# Fitting an antibody to the charged helices of ribosomal protein L29

A helical surface crowded with lysine, arginine and glutamate poses a chemical dilemma. Its charged groups are comfortable in water, so a binder that covers them must offer polar partners in return, while also finding nonpolar surface among the stems of those side chains and the methionines and tyrosines nearby. The target here was such a protein, 50S ribosomal protein L29 from Planctomycetota, and the binder was an antibody Fv.

Target sequence: MTELLTAEAYEQTKEKLRDLEVRLAEIEKRTDLVPRHLANVRRSYKMMMRQYLEETKLYEAKQLKQNR

Starting design: VH: QVQLVQSGAEMKKPGASVKVSCKASGYIFTLHDIHWVRQAPGQGLEWMGWINPYSGKTNYAQKFQDWVTMTRDTSINTAYMELRLRSDDTAVYYCARVLILNPSFVLADWGQGTLVTVSS VL: DIQMTQSPSFLSASVGDRVTITCRASQGILKLLAWYQQKPGKAPKLLIYAADKLQRGVPSRFGGSGSGTEFTLTISSLQPEDFATYYCQQVLIDPYTFGPGTKVEIK

Predicted complex (target, then binder):
């Protein structure tokens, strides 16, 4: 069974997604991170961003009427 | 090797403020958000907010929005939580850092806690 | 705000028992749920993140499961060092609320 976000969770998930995008852009500009640390952070952020994006897309699809 | 060492216990009266410090070592301080969590005697855990030590950005639980200020000093790898106290704010206050490999706000490393006692 | 509940509030168990603790969220939180262990006078210790992922250094007798609104923490064979209070925390919607705790004591 797949559980969908509520409207409140959807709005906050979108905000978290934007925040992760901003943080990732900032991290990419840093010069104090060794390559392994940067790779680990990038992987973690991208994994979480992918999950948030998928859940927001599922919520948005449900909001649209389906035409079959 | 990750350590978060907090300042010592405080005794305060209602209306006073307390500023609890959290000195970090063993990792890159500006890479991990710091969260503050409190626990009243015999009670559960209550999330208060977080600070991004790189940007200084904060996010407070609405309950604490006008009462708490979270800051940091990156030159000494230290986070601070300042709270304007009311009589029901007696608690142990913890700082904790998030797990970097999972940026979902999960608290991997915790300070030892700081008891703040508010008595009238 | 998301309300978190835990059941049972208290349980008495013997060394070697299988223990199951349940955490429920008032709305769906995906798998954004952590479990912590706390012993008296000590800071909480992270056990499980993302509902079912074991934190480094945590014994394999601990396991987590669940998604959405219902989650479980299982200790497959309770050890003497496992007598503690266990908290869940949702990390989807601020404030990132904790459950009220489940105290596990020696029978």
């Amino acid at each position: 069974m797949t559980e969908l976000l509520t409207a409140e969770a959807y709005e906050q998930t979108k905000e978290k997604l934007r925040d992760l995008e901003v943080r990732l852009a900032e991290i990419e500009k840093r010069t104090d991170l060794v390559p392994r640390h940067l790779a680990n952070v990038r992987r973690s952020y991208k994994m979480m961003m992918r999950q948030y994006l998928e859940e927001t897309k599922l919520y948005e699809a449900k909001q649209l009427k389906q035409n079959r | 090797q990750v350590q978060l060492v907090q300042s010592g216990a405080e005794m305060k009266k209602p209306g006073a403020s307390v500023k609890v410090s959290c000195k970090a070592s063993g990792y890159i301080f500006t890479l991990h958000d710091i969260h503050w969590v409190r626990q009243a005697p015999g009670q559960g855990l209550e999330w208060m907010g977080w600070i991004n030590p790189y940007s200084g950005k904060t996010n407070y639980a609405q309950k604490f929005q006008d009462w708490v200020t979270m800051t940091r000093d990156t030159s000494i790898n230290t986070a601070y939580m300042e709270l304007r106290l009311r009589s029901d704010d007696t608690a142990v206050y913890y700082c904790a850092r998030v797990l970097i490999l999972n940026p979902s706000f999960v608290l991997a490393d915790w300070g030892q806690g700081t008891l703040v006692t508010v008595s009238s | 705000d998301i309300q978190m509940t835990q059941s049972p509030s208290f349980l008495s168990a013997s060394v070697g028992d299988r223990v199951t603790i349940t955490c429920r969220a008032s709305q769906g939180i995906l798998k954004l749920l952590a479990w912590y262990q706390q012993k008296p006078g000590k800071a909480p210790k992270l056990l499980i993140y993302a509902a079912d992922k074991l934190q480094r250094g945590v014994p394999s007798r601990f396991g987590g499961s669940g998604s959405g609104t219902e989650f479980t923490l299982t200790i497959s064979s309770l050890q003497p060092e496992d007598f503690a209070t266990y908290y869940c925390q949702q990390v989807l919607i601020d404030p990132y609320t904790f459950g009220p705790g489940t105290k596990v004591e020696i029978k």

All structures and effects described here came from computation, not from experiment. Each step was made on the best design so far, called the parent, and compared with it. Antibody residues are labelled heavy or light and numbered sequentially along each chain, without a standard antibody scheme.

## Step 1: heavy D33Q and light I93R

The variant carrying heavy D33Q and light I93R was predicted to bind less tightly than the parent. Heavy D33, in CDR-H1, had formed a salt bridge with target R23, and light I93, in CDR-L3, had rested against target E8, A9 and Q12. The variant could not be placed reliably, so its contacts were unknown. Losing a charge pair or crowding a long arginine against the helix could each have done harm. The starting design remained the parent.

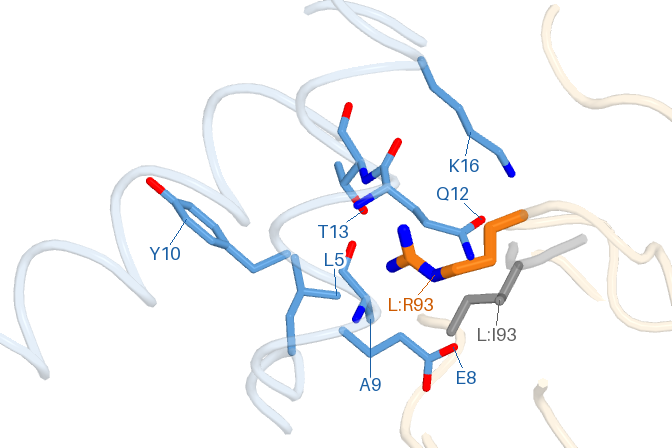
Light I93R is laid onto the earlier design's pose near target E8, A9 and Q12, with the old side chain gray, the new one orange and target residues blue. Only one of the repeated predictions is pictured each time, with dashes for its possible hydrogen bonds; a bond that most other predictions lack is treated as absent in the text.

## Step 2: light D94Y

For binding the target, light D94Y was computed to be highly beneficial. The aspartate in CDR-L3 had engaged target Q12 through a backbone hydrogen bond. Tyrosine kept that bond and also lay against target Q12 and K16. An aromatic ring can cover the methylene groups of glutamine and lysine while leaving their tips solvated, which probably explains the gain. This replacement was carried forward.

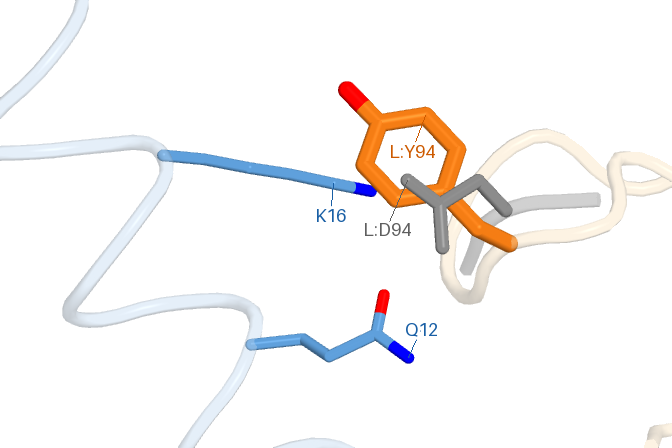
Light D94Y is shown with target Q12 and K16.

## Step 3: heavy Y54H and light Y96D

For heavy Y54H with light Y96D, the predicted call was worse. Heavy Y54, in CDR-H2, had leaned on target E26 and R30, which the smaller histidine only grazed. Light Y96, in CDR-L3, had both covered and hydrogen-bonded to target K16, but aspartate hardly reached it. Heavy I28 also left target H37, and light D1 came near the like-charged target E8. A complementary charge seemed little use without the reach to pair, though either replacement could have caused the loss. Neither was kept.

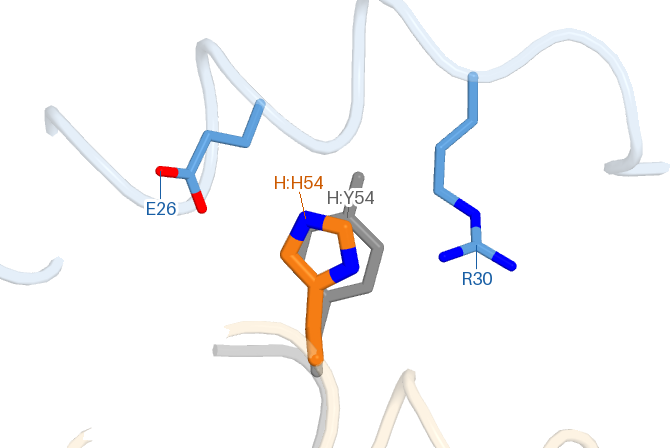
Heavy Y54H is shown with target E26 and R30.

## Step 4: light L92Q and light I93V

Adding light L92Q and light I93V was expected to make binding tighter. In CDR-L3, light L92 had touched target L5, whereas glutamine sat against target A9 and preserved the backbone hydrogen bond to target K16. Light V93 retained the isoleucine's contacts with target A9 and Q12 and added target E8. Light L30 gained contact with target E3, while light Y96 stopped packing against target K16. The loop may have settled more comfortably on the helix, but neither replacement could be credited alone. Both entered the parent.

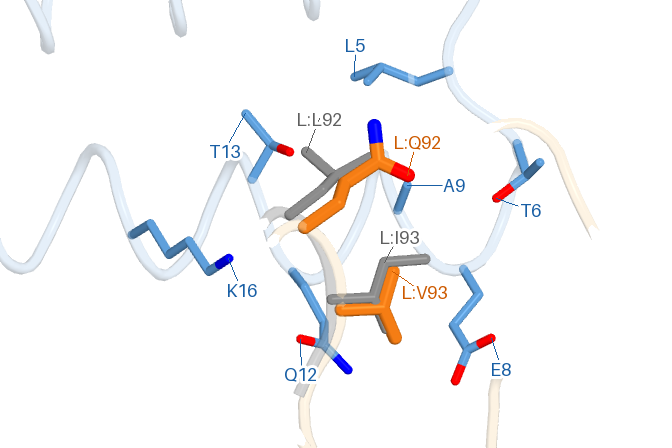
Light I93V and light L92Q are shown with target residues including L5, E8, A9, Q12 and K16.

## Step 5: heavy L31W and light Y94H

The modelled outcome of heavy L31W and light Y94H for engagement of the target was a large loss. Heavy L31, in CDR-H1, had nestled against the nonpolar target L33 and V41, and light Y94 had covered target Q12 and K16. No trustworthy arrangement of the complex emerged. Tryptophan may have been too bulky for the leucine's niche, and histidine offered a smaller ring than tyrosine, but this step could not separate the two effects. The parent was retained.

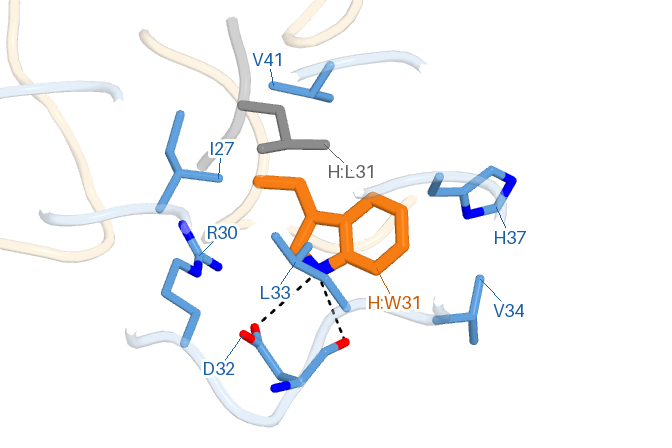
Heavy L31W is shown with target residues including L33, H37 and V41.

## Step 6: heavy T30W and light Q92I

The complex with heavy T30W and light Q92I was predicted to be less tight than the parent's. In CDR-H1, tryptophan exchanged the threonine's hydrogen bond to target R30 for broad contact with target R23, E26, I27 and R30. Light I92 still met target A9 but lacked the backbone bond to target K16.

Nearby, heavy L31 moved from target L33 to I27, heavy Y54 left target R30, and heavy I100 lost its backbone bond to target S44, although heavy F105 reached target Y52. The new packing apparently did not repay the lost hydrogen bonds, and the pair was dropped.

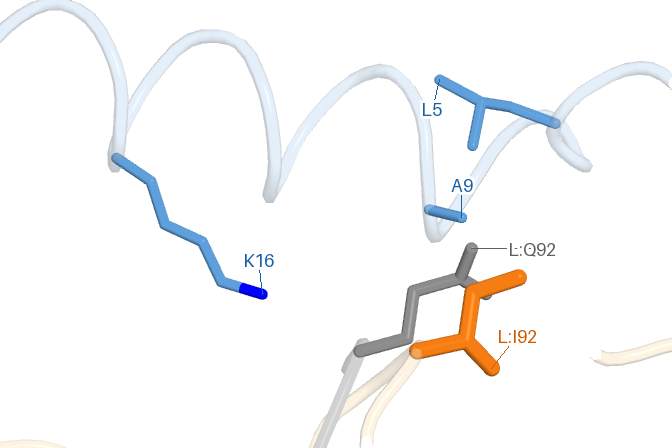
Light Q92I is shown with target L5, A9 and K16.

## Step 7: heavy P103V and light L32R

As far as predicted binding went, heavy P103V with light L32R was beneficial. The proline in CDR-H3 had only brushed target M48, while valine fitted against target M47, M48 and Q51. Light L32, in CDR-L1, had made no lasting contact, but arginine lay along target Y52 and formed a salt bridge with target E55.

Heavy L31 also gained target H37, and heavy I100 traded its backbone bond to target S44 for packing against S44 and M48. Both replacements seemed well matched, one offering hydrocarbon to methionines and the other a long cation to a glutamate. They were carried forward together.

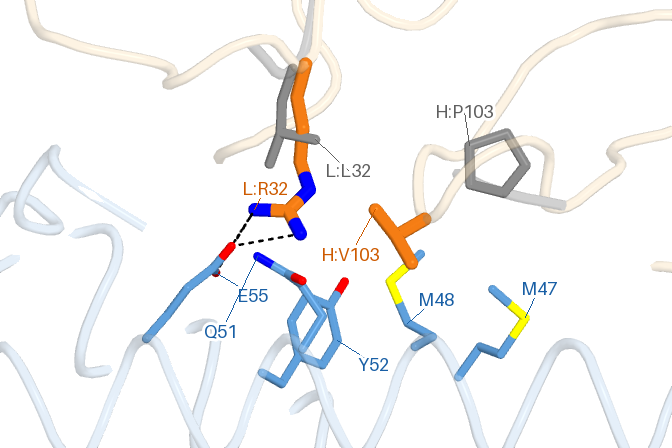
Heavy P103V and light L32R are shown with target M47, M48, Q51, Y52 and E55.

## Step 8: heavy S55N

Heavy S55N drew a computed call of no difference. The serine in CDR-H2 had scarcely reached target E26, whereas asparagine touched it and formed a hydrogen bond. The new bond may simply have replaced equally good ones to water, a common result for exposed polar groups. The parent kept its serine.

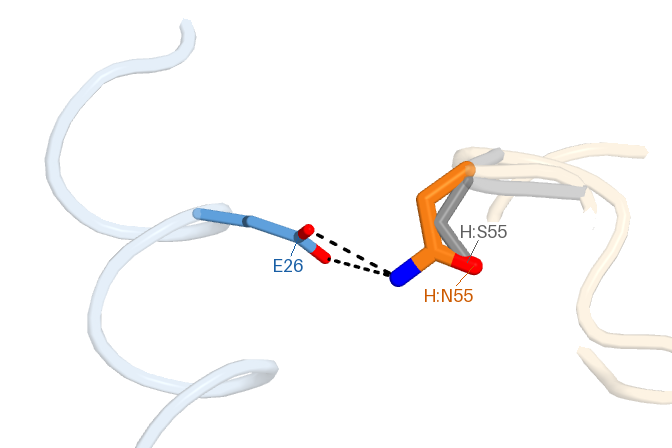
Heavy S55N is shown with target E26.

## Step 9: heavy S104T and light L30G

Introducing heavy S104T and light L30G was expected to leave binding about the same. At heavy 104, in CDR-H3, serine and threonine both only skimmed target M48. Light L30, in CDR-L1, had contacted target E3 and E55, and glycine retained just a faint touch of E3. Leucine's contacts with those glutamates were perhaps worth little. Neither replacement was adopted.

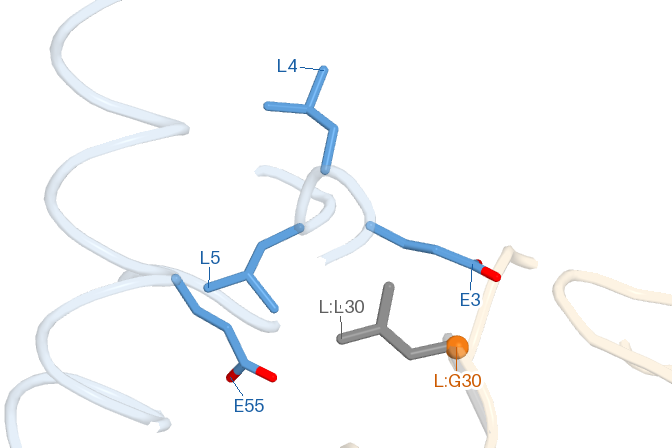
Light L30G is shown with target E3, L4, L5 and E55.

## Step 10: heavy T30R and heavy D33Q

The predicted result of heavy T30R and heavy D33Q was a loss of engagement. The new arginine formed a salt bridge with target D32, but it pressed its positive charge close to target R30, where threonine had made a hydrogen bond. Heavy Q33 found no stable partner in place of the salt bridge to target R23, and heavy N52 lost contact with that residue too.

Heavy L31 gained backbone bonds to target R23 and Y45 and contact with target I27. Even so, a more positive CDR-H1 appeared to suit the target's arginines poorly, and the parent stood.

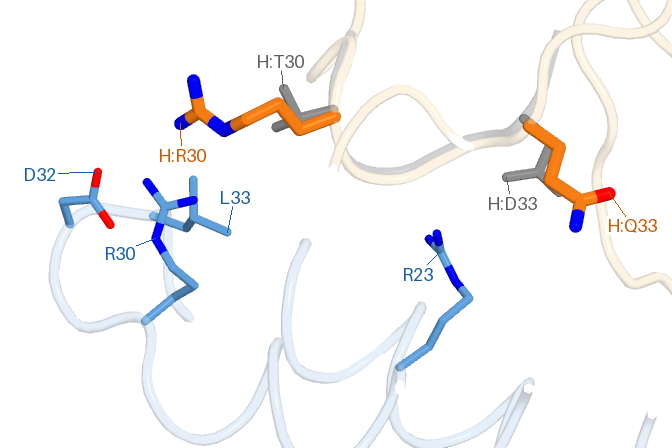
Heavy T30R and heavy D33Q are shown with target R23, R30, D32 and L33.

## Step 11: heavy N102D and light V93I

The variant with heavy N102D and light V93I was modelled to bind about as tightly as the parent. Heavy 102, in CDR-H3, had no persistent contact as either residue. Light I93 met target E8, A9 and Q12 just as valine had, suggesting that either branched side chain could serve. Heavy V103 lost contact with target M47 and M48 without an evident net cost. The parent was unchanged.

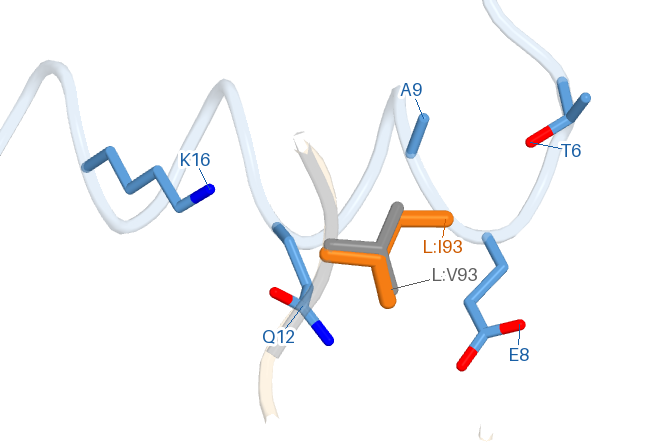
Light V93I is shown with target residues including E8, A9 and Q12.

## Step 12: heavy V103F and light Y94H

In terms of computed binding, heavy V103F with light Y94H was neutral. Phenylalanine occupied the same patch as valine, on target M47, M48 and Q51. Histidine kept the backbone bond to target Q12 but gave up tyrosine's packing against Q12 and K16. Heavy L31 also left target H37, and light R32 left target Y52.

The larger ring at heavy 103 might have offset these losses. Since light Y94H was tolerated here, heavy L31W became the likelier cause of the loss in step 5, though the backgrounds differed. The pair was not kept.

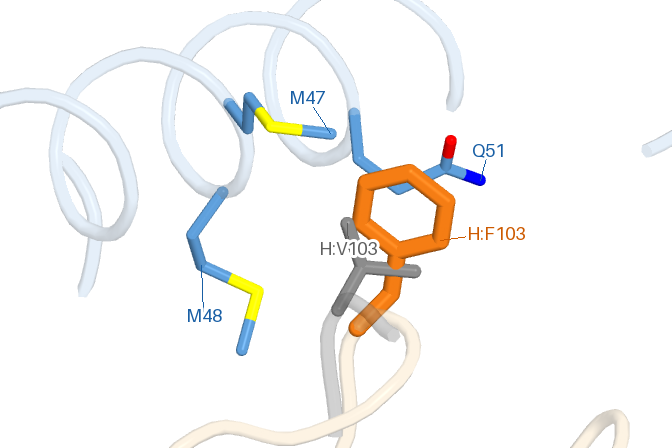
Heavy V103F is shown with target M47, M48 and Q51.

## Step 13: heavy W50Q and light Q27Y

The prediction for heavy W50Q and light Q27Y came out worse. Heavy W50, in CDR-H2, had lightly touched target D19 and R23, and glutamine held no steady contact. Light Q27, in CDR-L1, had rested on target T6 and hydrogen-bonded to T6 and E8, whereas tyrosine merely grazed T6.

Heavy T30 and Y54 lost their interactions with target R30, and heavy L31 left target H37. In exchange, heavy L31 reached target I27 and Y45, and heavy Y54 bonded to target E26. The missing amide at light 27 was a plausible cause, as was the loss of a tryptophan that may have supported neighbouring loops. Both replacements were discarded.

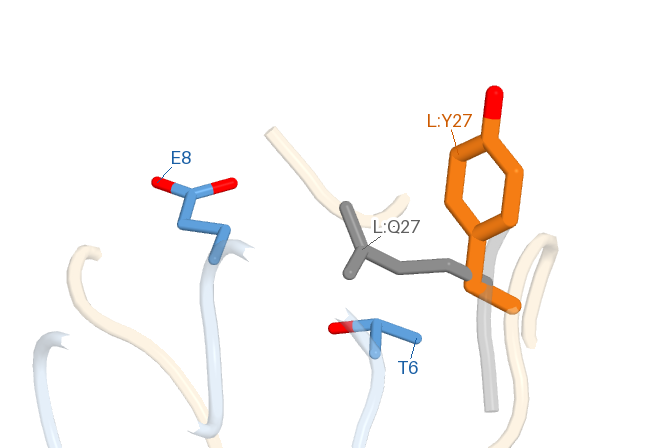
Light Q27Y is shown with target T6 and E8.

## Step 14: light R32Q and light V93G

Making light R32Q and light V93G was expected to weaken binding. The shorter, neutral glutamine kept neither the salt bridge to target E55 nor the contact with target Y52. Glycine gave up valine's fit against target E8, A9 and Q12, only skirting Q12 and K16. Heavy T30 gained a backbone bond to target R30, while heavy L31 left target H37. Both positions had probably lost useful side chains, in unknown shares, and the parent was retained.

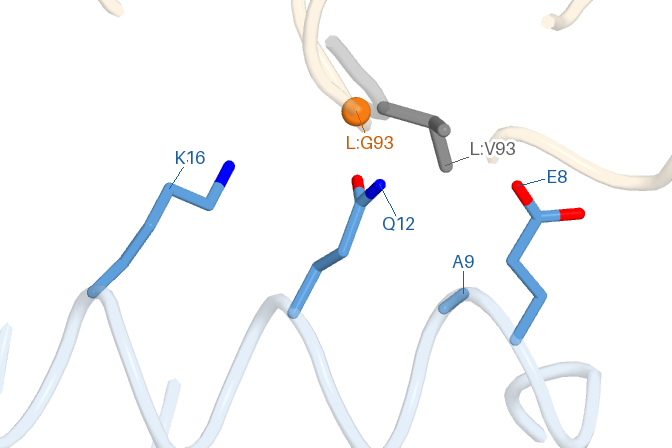
Light V93G is shown with target E8, A9, Q12 and K16.

## Step 15: heavy I100L and heavy S104K

The computed effect of heavy I100L and heavy S104K on engagement was essentially no change. Heavy I100, in CDR-H3, had lain against target S44, Y45 and M48, but leucine made no lasting contact. Neither did lysine, where serine had brushed target M48. Heavy V103 lost target M48 and Q51, heavy L31 lost target H37, and light L30 gained target L5. The contacts did not explain why so much lost packing cost so little. The pair was not adopted.

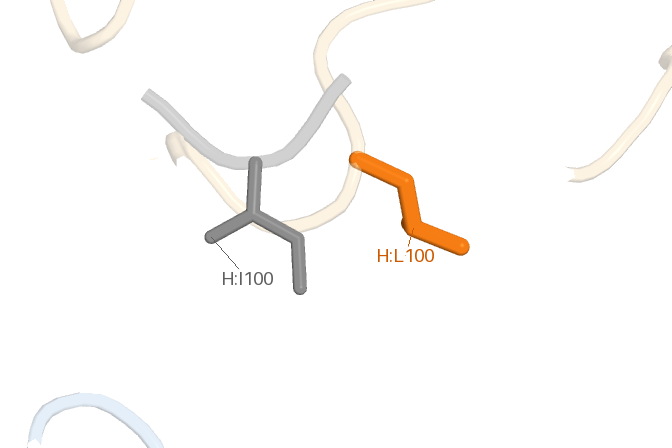
Heavy I100L is shown with the old binder laid onto the new pose, and no target residue lies close enough to be drawn.

## The resulting design

The best design was the one from step 7, carrying heavy P103V and light L32R, L92Q, I93V and D94Y. It was predicted to bind far more tightly than the starting design, with a confidently modelled interface.

Final design: VH: QVQLVQSGAEMKKPGASVKVSCKASGYIFTLHDIHWVRQAPGQGLEWMGWINPYSGKTNYAQKFQDWVTMTRDTSINTAYMELRLRSDDTAVYYCARVLILNVSFVLADWGQGTLVTVSS VL: DIQMTQSPSFLSASVGDRVTITCRASQGILKRLAWYQQKPGKAPKLLIYAADKLQRGVPSRFGGSGSGTEFTLTISSLQPEDFATYYCQQVQVYPYTFGPGTKVEIK

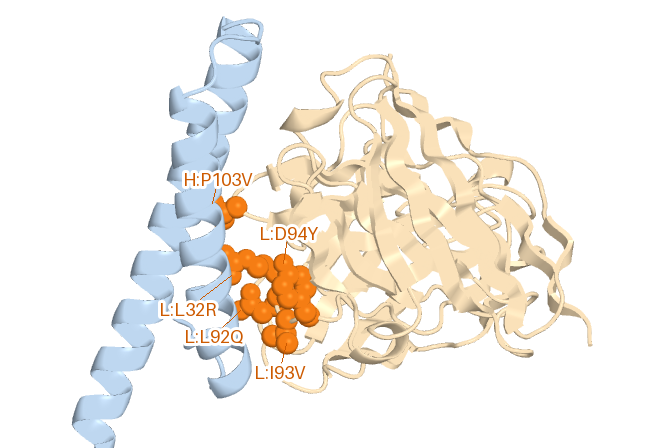
The whole final complex is shown with the target pale blue, the binder pale orange and the side chains that differ from the start as orange spheres.

## What this target wants from a binder

The predictions favored close coverage of the helix bearing target A9, Q12 and K16 by CDR-L3. The clearest gain came from tyrosine in place of aspartate at light 94, although histidine was tolerated in one pairing. Around it, the preferred designs had glutamine at light 92, valine or isoleucine at light 93 and tyrosine at light 96, with the backbone bonds to target Q12 and K16 intact.

Elsewhere, they offered a nonpolar side chain at heavy 103, valine or phenylalanine, to target M47 and M48, and an amide at light 27 to target T6 and E8. They paired light R32 with target E55 and heavy D33 with target R23, and kept the untested salt bridge from heavy K57 to target D19. Near target R30 and L33, they retained a small hydrogen-bonding threonine at heavy 30, leucine at heavy 31 and tyrosine at heavy 54.

The predictions went against variants that put bulk at heavy 30 or 31, placed positive charge beside target R30, removed salt bridges, or shortened side chains until they no longer reached. Most of this evidence came from paired replacements, so it supported the overall pattern more firmly than any single position.